# Designing a nanobody against a PadR family transcriptional regulator

The target is a PadR family transcriptional regulator from Candidatus Bathyarchaeota archaeon.

Target sequence: MPRGKRKSGRLQVFKGREAKLNSAIFHILALKGPQTIYDIHKQVKTRRRLRHVRYATVNKRVRTLEKSGYVKKIGVKKTKAGFKASIYELTARAYLAVLLSQINMDRFLEEAEDDTVLSALAALSSAAQLLSMDRKS

Starting nanobody, numbered sequentially along the chain: QVQLVESGGALVQPGGSLRLSCAASGFPLEFLIVRWYRQAPGKEREWVAGMLGESGITSYEDSVKGRFTISRDDARNTVYLQMNSLKPEDTAVYYCNVYVDHQYWGQGTQVTVSS

The two are predicted to dock like this:
């Protein structure tokens, strides 16, 4: 059995050499909503450690995240030149991964009242059921 | 069912301040990614600010940085947008938005900045 080197608590997608770019992509999509790869590339370059990242690198990373189930294509839009560009959004899996990586779960569990915790569970169940019925809110 | 109700929009003079509220129900705020958008007449809806749940990580559109501040009150399950140093170009309908697995939108609240 291999011996662990660290007690990180982070998901595998946030570890390793691509973690910085993966995290940037996830935060951009979480905070700003659906984006094209062009838009993602422009925004990741505003980060100091990513200012030199090439478009092709971001494109490959987004496509890999799509194959891994962390982002999904939700549509297209036309560019100024008339070409179609895919619009990407986080999957529910990635949405949860971002929130869990940002929430101090120990503090939430220690400080939240029982009815708050139960309300969170009920809300998640209700949202999933409502969306499976294709109902408008 | 996630429901969002924006409030606090008003007519204010240039240089004034206003605080918008977005009350969320049906989902605890700690598990929501909350965004503010605005739409001026005849223009596309544009992103203004976003906040990750409990962590409070925020991001702002360049034209509002330093003037607008997003915050929250978990006890009221409500997100706020504090708008200072308002300019006529801030005139728009402001929308609260959350993502769970789909985009959820409120009805919007009108902000008008005029002398």
């Amino acid at each position: 059995m291999p011996r662990g080197k660290r007690k990180s608590g982070r998901l595998q997608v946030f570890k390793g050499r691509e973690a910085k770019l993966n995290s940037a992509i996830f935060h951009i999509l979480a905070l700003k909503g659906p984006q094209t790869i062009y838009d993602i590339h422009k925004q990741v370059k505003t980060r100091r450690r990513l200012r030199h990242v090439r478009y092709a690198t971001v494109n490959k990373r987004v496509r890999t995240l799509e194959k891994s189930g962390y982002v999904k294509k939700i549509g297209v839009k036309k560019t100024k030149a008339g070409f179609k560009a895919s619009i990407y959004e986080l999957t529910a899996r990635a949405y949860l991964a971002v929130l869990l990586s940002q929430i101090n779960m120990d503090r939430f569990l220690e400080e939240a009242e029982d009815d708050t915790v139960l309300s969170a569970l009920a809300a998640l169940s209700s949202a999933a059921q409502l969306l499976s019925m294709d109902r408008k809110s | 069912q996630v429901q969002l109700v924006e409030s606090g929009g008003a007519l204010v003079q240039p240089g004034g301040s206003l605080r918008l509220s977005c009350a969320a129900s049906g989902f605890p705020l700690e598990f929501l990614i909350v965004r503010w958008y605005r739409q001026a007449p005849g223009k596309e809806r544009e992103w203004v600010a976003g906040m990750l749940g409990e962590s409070g990580i925020t991001s702002y559109e360049d034209s509002v940085k330093g003037r607008f501040t997003i915050s929250r009150d978990d006890a009221r399950n409500t997100v706020y947008l504090q708008m200072n140093s308002l300019k006529p170009e801030d005139t728009a309908v402001y929308y609260c938005n959350v993502y769970v697995d789909h985009q959820y939108w409120g009805q919007g609240t009108q902000v008008t900045v005029s002398s």

All structures and binding outcomes here come from computation, not measurement.

## CDR3 and CDR2

What happens when the starting template receives D101→Q/Y104→R in CDR3?

Result: Predicted binding is unchanged, and the template stays. Like the aspartate, Q101 lies against target L131, and it also reaches target D134. Binder position 104 makes no lasting contact with either side chain.

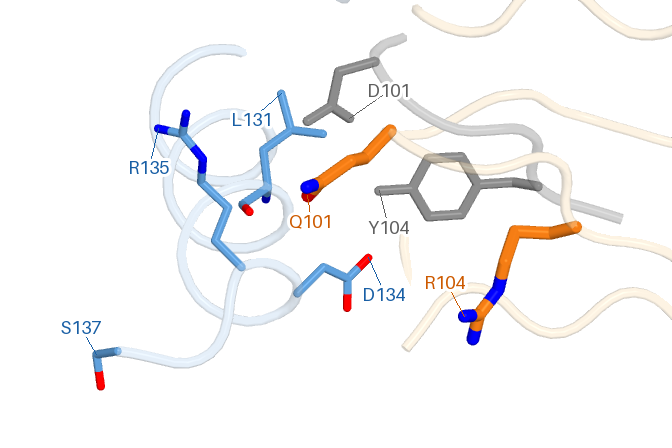
D101→Q/Y104→R near target L131 and D134, with old side chains gray, new ones orange and target residues blue. Here and below, any dashes link polar atoms that lie close in one sampled model; the text goes by what most predictions agree on, which may be fewer bonds.

How does S55→T/Y99→P, spanning CDR2 and CDR3, fare?

Result: The mutant ranks higher and becomes the template. T55 hydrogen-bonds to target Q102, which serine only rested against. P99 still meets target Y95 but gives up the tyrosine's backbone hydrogen bond to it and the contact with target E89. The nanobody also shifts, separating its F31 from target A120 and breaking the bond from its Y37 to the target K32 backbone. These contacts alone do not explain the gain.

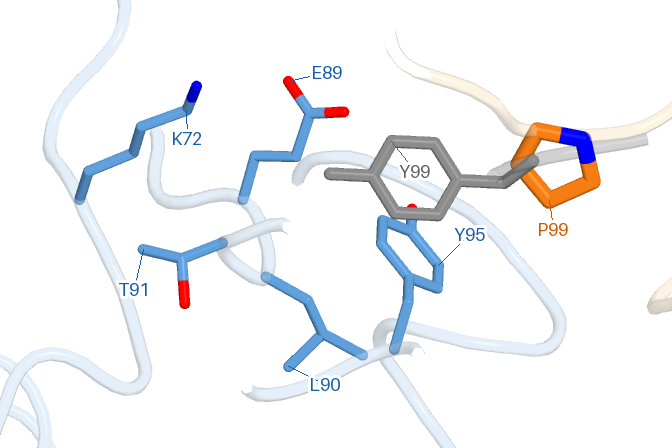
Y99→P beside target E89, T91 and Y95.

What does T55→S/T58→S do in CDR2?

Result: It ranks about level and is not kept. S55 retains the hydrogen bond to target Q102, and either residue at 58 only grazes target L31. Since serine returns at no apparent cost, the previous gain probably owes more to P99.

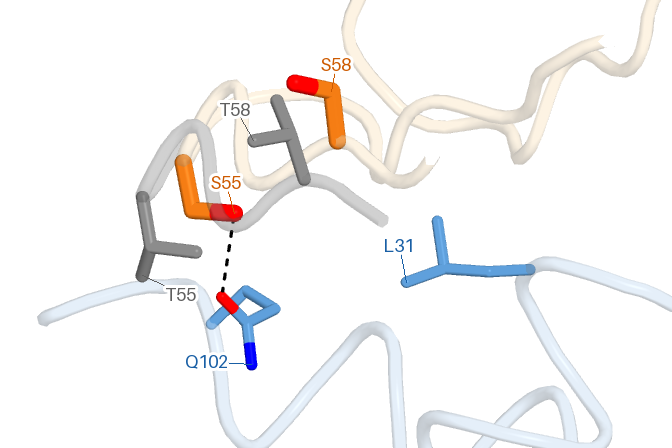
T55→S/T58→S with target L31 and Q102.

## CDR1 and CDR2 around target L31 and Q102

How does the interface respond to tyrosines in CDR1 and CDR2, R35→Y/G53→Y?

Result: Predicted binding is sharply reduced, and the mutant, which has no reliable pose, is dropped. In the template, R35 hydrogen-bonds to target Y95 and the backbone of target L29 and A30, while G53 just brushes target Q102. Tyrosine may fail to reproduce arginine's bonds, crowd the glycine's site, or both.

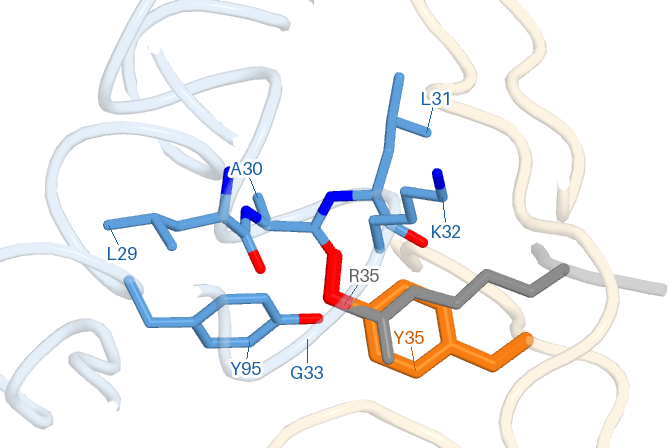
R35→Y with target L29, A30 and Y95.

What follows from F31→Y/R35→M, both in CDR1?

Result: The mutant underperforms badly in silico and is discarded, its placement uncertain. The template's F31 nestles against target I103 and F108, a nonpolar patch where a hydroxyl may be unwelcome. Methionine is long and flexible like arginine, but its side chain cannot donate hydrogen bonds.

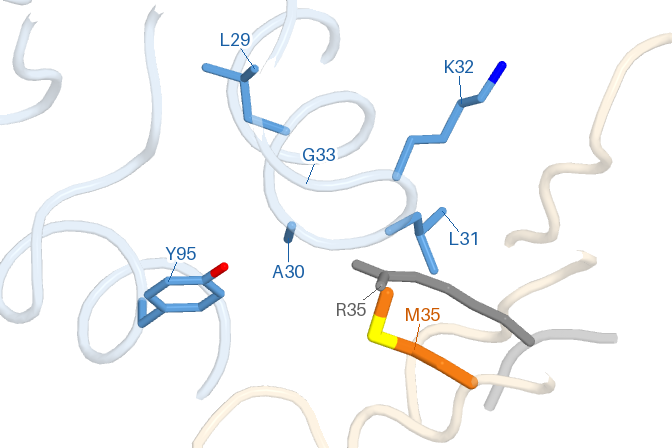
R35→M with target L29 to G33 and Y95.

Where does the CDR2 mutant L52→I/T55→V rank?

Result: It ranks alongside the template, which stays. I52 keeps leucine's contacts with target H27, L31 and V98 and adds A30. V55 trades the hydrogen bond to target Q102 for simple packing, suggesting that this bond is dispensable.

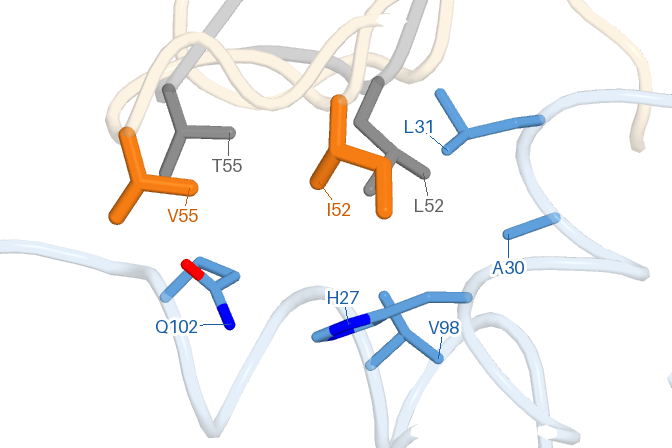
L52→I/T55→V among target H27, A30, L31, V98 and Q102.

What is the effect of R35→H/T55→S?

Result: The modelled interaction gets much weaker, no dependable pose emerges, and the template stands. Because S55 was tolerated earlier on this template, H35 is the likely cause. Histidine can donate hydrogen bonds, but is probably too short to reach the backbone carbonyls of target L29 and A30.

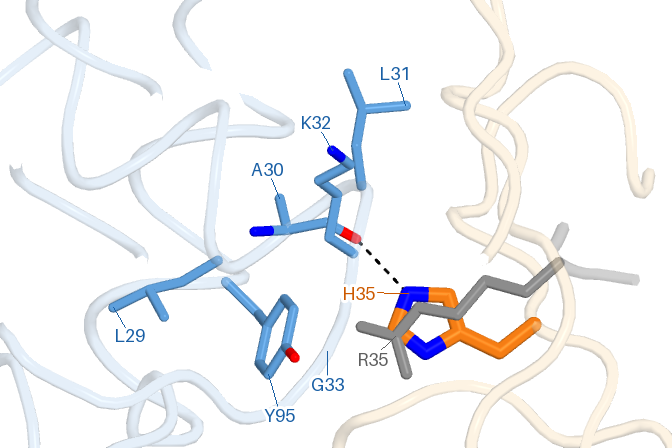
R35→H with target L29, A30 and Y95.

How does F31→I/T55→L compare?

Result: Predicted binding holds steady, and neither substitution is kept. I31 loses the aromatic ring's contacts with target I103 and F108, while L55 leans on target Q102 without a hydrogen bond. New contacts may compensate: binder I33 reaches target V98, and the backbones of binder G53 and E54 bond to target Q102.

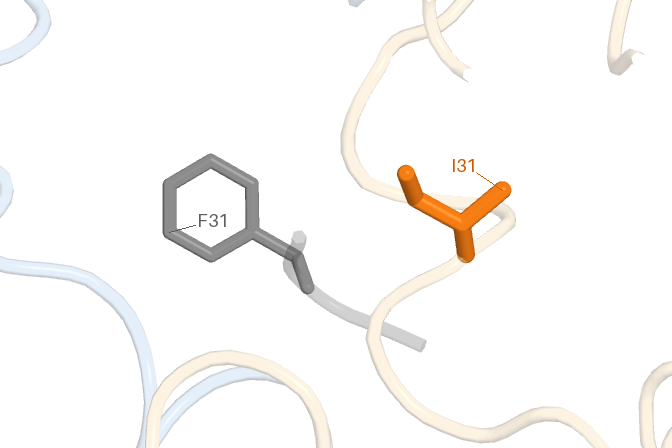
F31→I, with the old binder overlaid on the new pose and no target residue near enough to draw.

What comes of P28→Q/E30→S, early in CDR1?

Result: The ranking hardly moves, so the template remains. The nanobody repositions, and P28's contact with target T116 gives way to a bond from the Q28 backbone to target S126. S30 skims target A123, whereas glutamate had no steady partner. Binder D101 and Q103 engage target A92 and E89 respectively, but binder F31 leaves target F108.

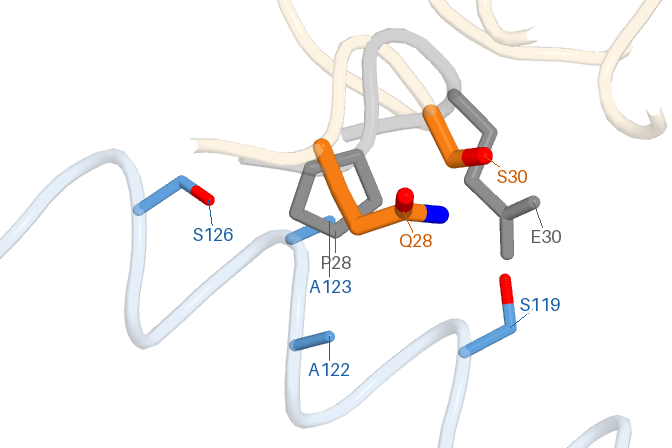
P28→Q/E30→S near target A123 and S126, with the old binder overlaid on the new pose.

## CDR2 and its surroundings, from target H27 to N104

What does G50→Y/E54→L do?

Result: This mutant ranks far lower and is set aside without a trustworthy pose. In the template, G50 lightly touches target L31, and E54 is only loosely near target Q102, I103 and N104. A large ring may not fit where glycine sat, though the substitutions are not tested separately.

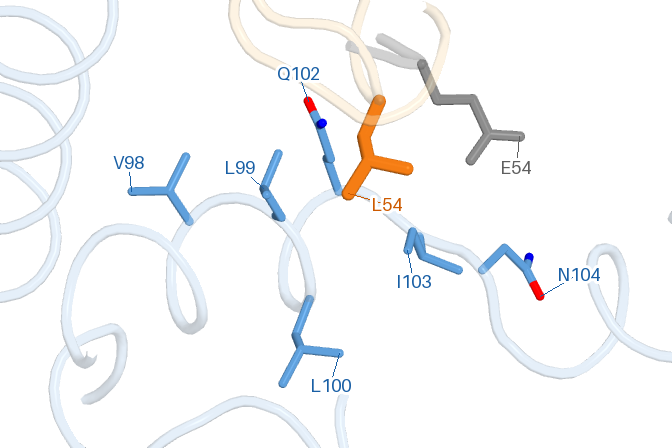
E54→L laid onto the earlier pose, near target Q102, I103 and N104.

And what does G53→P/E54→V do in the same loop?

Result: Predicted binding is improved, and both substitutions enter the template. Glancing contacts become real packing, with P53 against target V98 and L99 and V54 against target Q102. Binder F31 moves from target I103 to L99, which binder I33 releases, and binder Q103 bonds to target E89. Compact nonpolar residues plausibly suit this largely hydrophobic stretch, and proline may stiffen the loop, but neither can be credited alone.

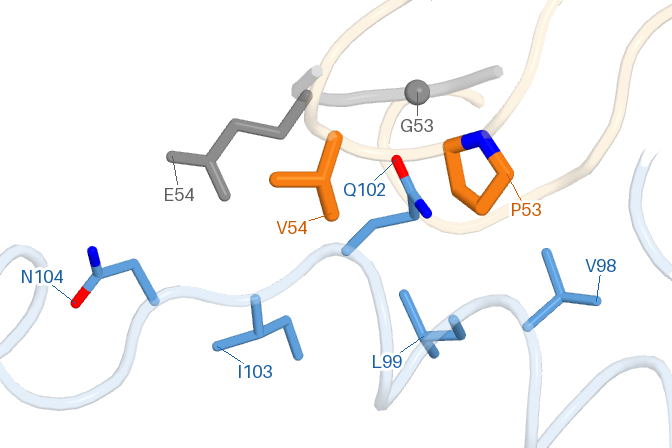
G53→P/E54→V with target V98, L99 and Q102.

How do phenylalanines fare in R35→F/T58→F?

Result: The modelled interaction weakens greatly, leaving no convincing pose, and the template is retained. The F35 ring cannot make arginine's hydrogen bonds to target L29, A30 and Y95. Binder T58 only skirts target L31, so position 35 is the likelier cause.

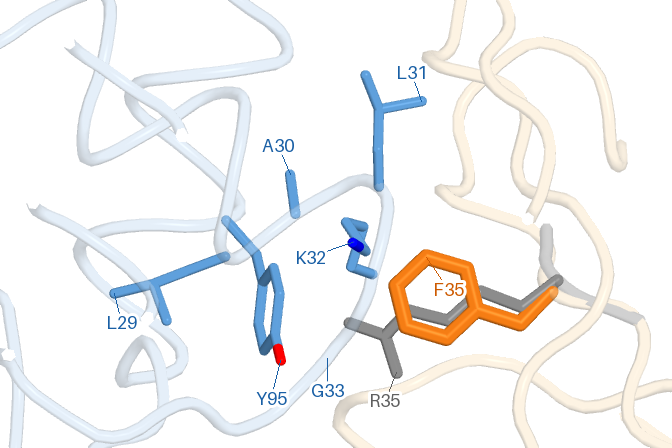
R35→F laid onto the earlier pose, beside target L29, A30 and Y95.

Does I57→M/T58→K alter the prediction?

Result: It performs about equally in silico and is not adopted. Position 57 stays at the fringe, brushing target H27 and L31 instead of L31 and Q102, and K58 finds no steady partner. A bond from binder Y37 to the target K32 backbone returns without evident net benefit.

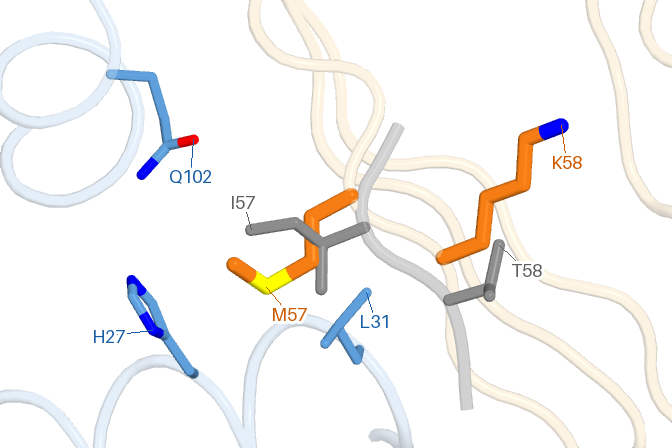
I57→M/T58→K near target H27, L31 and Q102.

What if arginine leaves CDR1 and appears in CDR2, as in R35→Y/L52→R?

Result: Predicted binding falls steeply, and the mutant, which cannot be placed reliably, is dropped. Besides removing R35, it puts a charge where the template's L52 lies against target H27 and L31. The new arginine apparently cannot stand in for the old one.

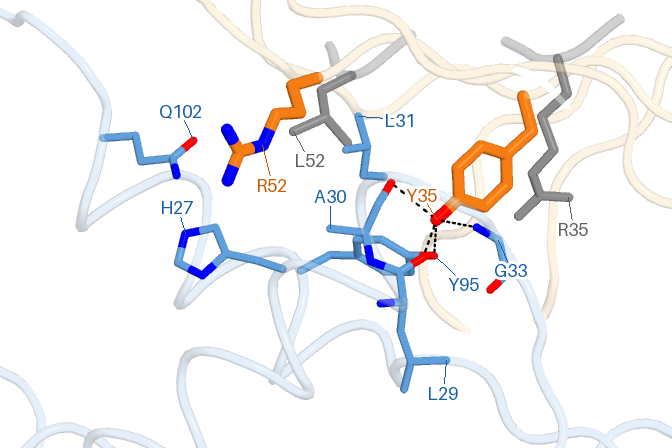
R35→Y/L52→R with target H27, L29, A30, L31 and Y95.

How does V54→Q/V100→M, in CDR2 and CDR3, perform?

Result: The modelled interaction is about as strong, and the template stays. Q54 exchanges valine's contact with target Q102 for packing against I103 and a bond to the N104 backbone. M100 loses valine's faint touch on target A92 and Y95. Changes elsewhere may cancel out: binder F31, for example, regains target I103 but loses L99.

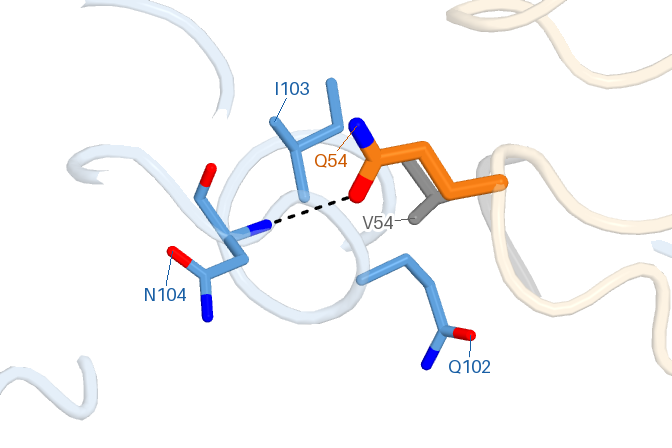
V54→Q beside target Q102, I103 and N104, with the old binder overlaid on the new pose.

## Around target A30 to G33

Where does I33→V/S59→L, in CDR1 and CDR2, land?

Result: It outperforms the template in silico and replaces it. The smaller V33 preserves isoleucine's contacts with target A30 and Y95. L59 touches target L31, as serine did, and extends to K32. Leucine may bury more nonpolar surface, including the lysine's hydrocarbon stem, although V33 could also contribute.

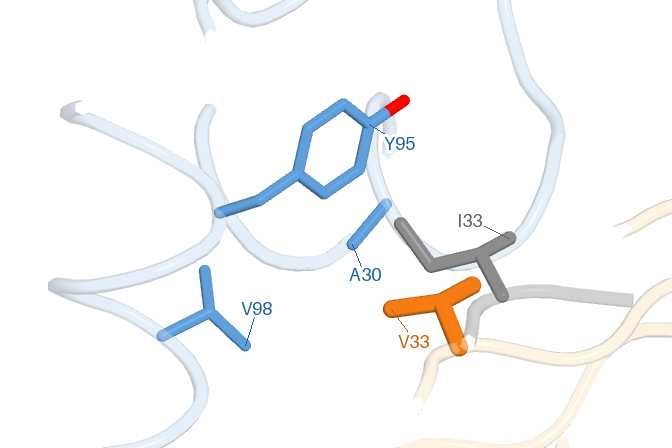
I33→V with target A30, Y95 and V98.

What happens with R35→F/T55→Q?

Result: The mutant ranks much lower, lacks a credible pose and is not kept. It replaces both the arginine bonded to target L29, A30 and Y95 and the threonine bonded to target Q102. Earlier templates tolerate several residues at 55, which again points to the loss of R35.

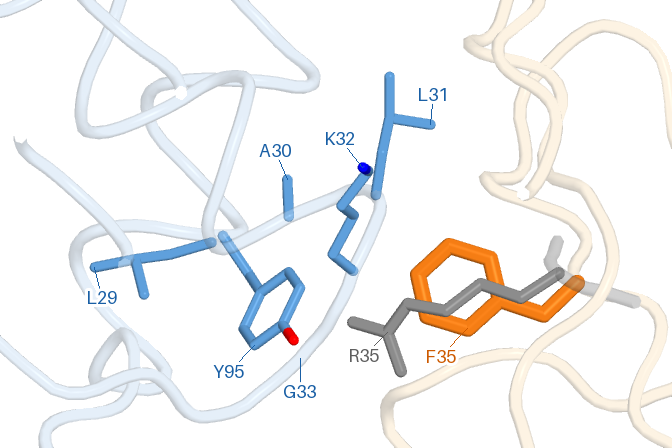
R35→F with target L29, A30, G33 and Y95.

## The whole interface

The best design carries I33→V/G53→P/E54→V/S55→T/S59→L/Y99→P. It ranks far higher than the start, and its interface is predicted with confidence.

Final sequence: QVQLVESGGALVQPGGSLRLSCAASGFPLEFLVVRWYRQAPGKEREWVAGMLPVTGITLYEDSVKGRFTISRDDARNTVYLQMNSLKPEDTAVYYCNVPVDHQYWGQGTQVTVSS

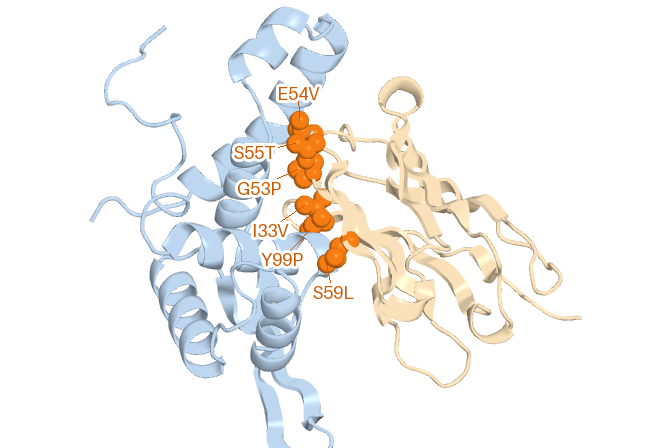
The final complex, with the target pale blue, the binder pale orange and side chains that differ from the start as orange spheres.

Above all, the predictions favor arginine at binder position 35, bonding to target Y95 and the backbone of L29 and A30. Every mutant lacking it ranks far lower, though each carries another substitution too. Nearby, the binder's framework residues W47 and Y37 bond to the backbone of target L31 and K32 respectively.

Around this polar anchor, the predictions favor nonpolar packing: binder L52 and L59 on target L31, V33 on target A30 and Y95, P53 and V54 along target V98 to I103, and P99 on target Y95. Binder F31 covers target L99, F108 and T116, and binder Q103 bonds to target E89.

Binder position 55 accepts small polar or aliphatic residues, and changes at fringe positions such as 30, 57, 100 and 104 bring no predicted gain. The models argue against replacing R35 and, less certainly, against a bulky ring at 50 or 53 or a charge at 52.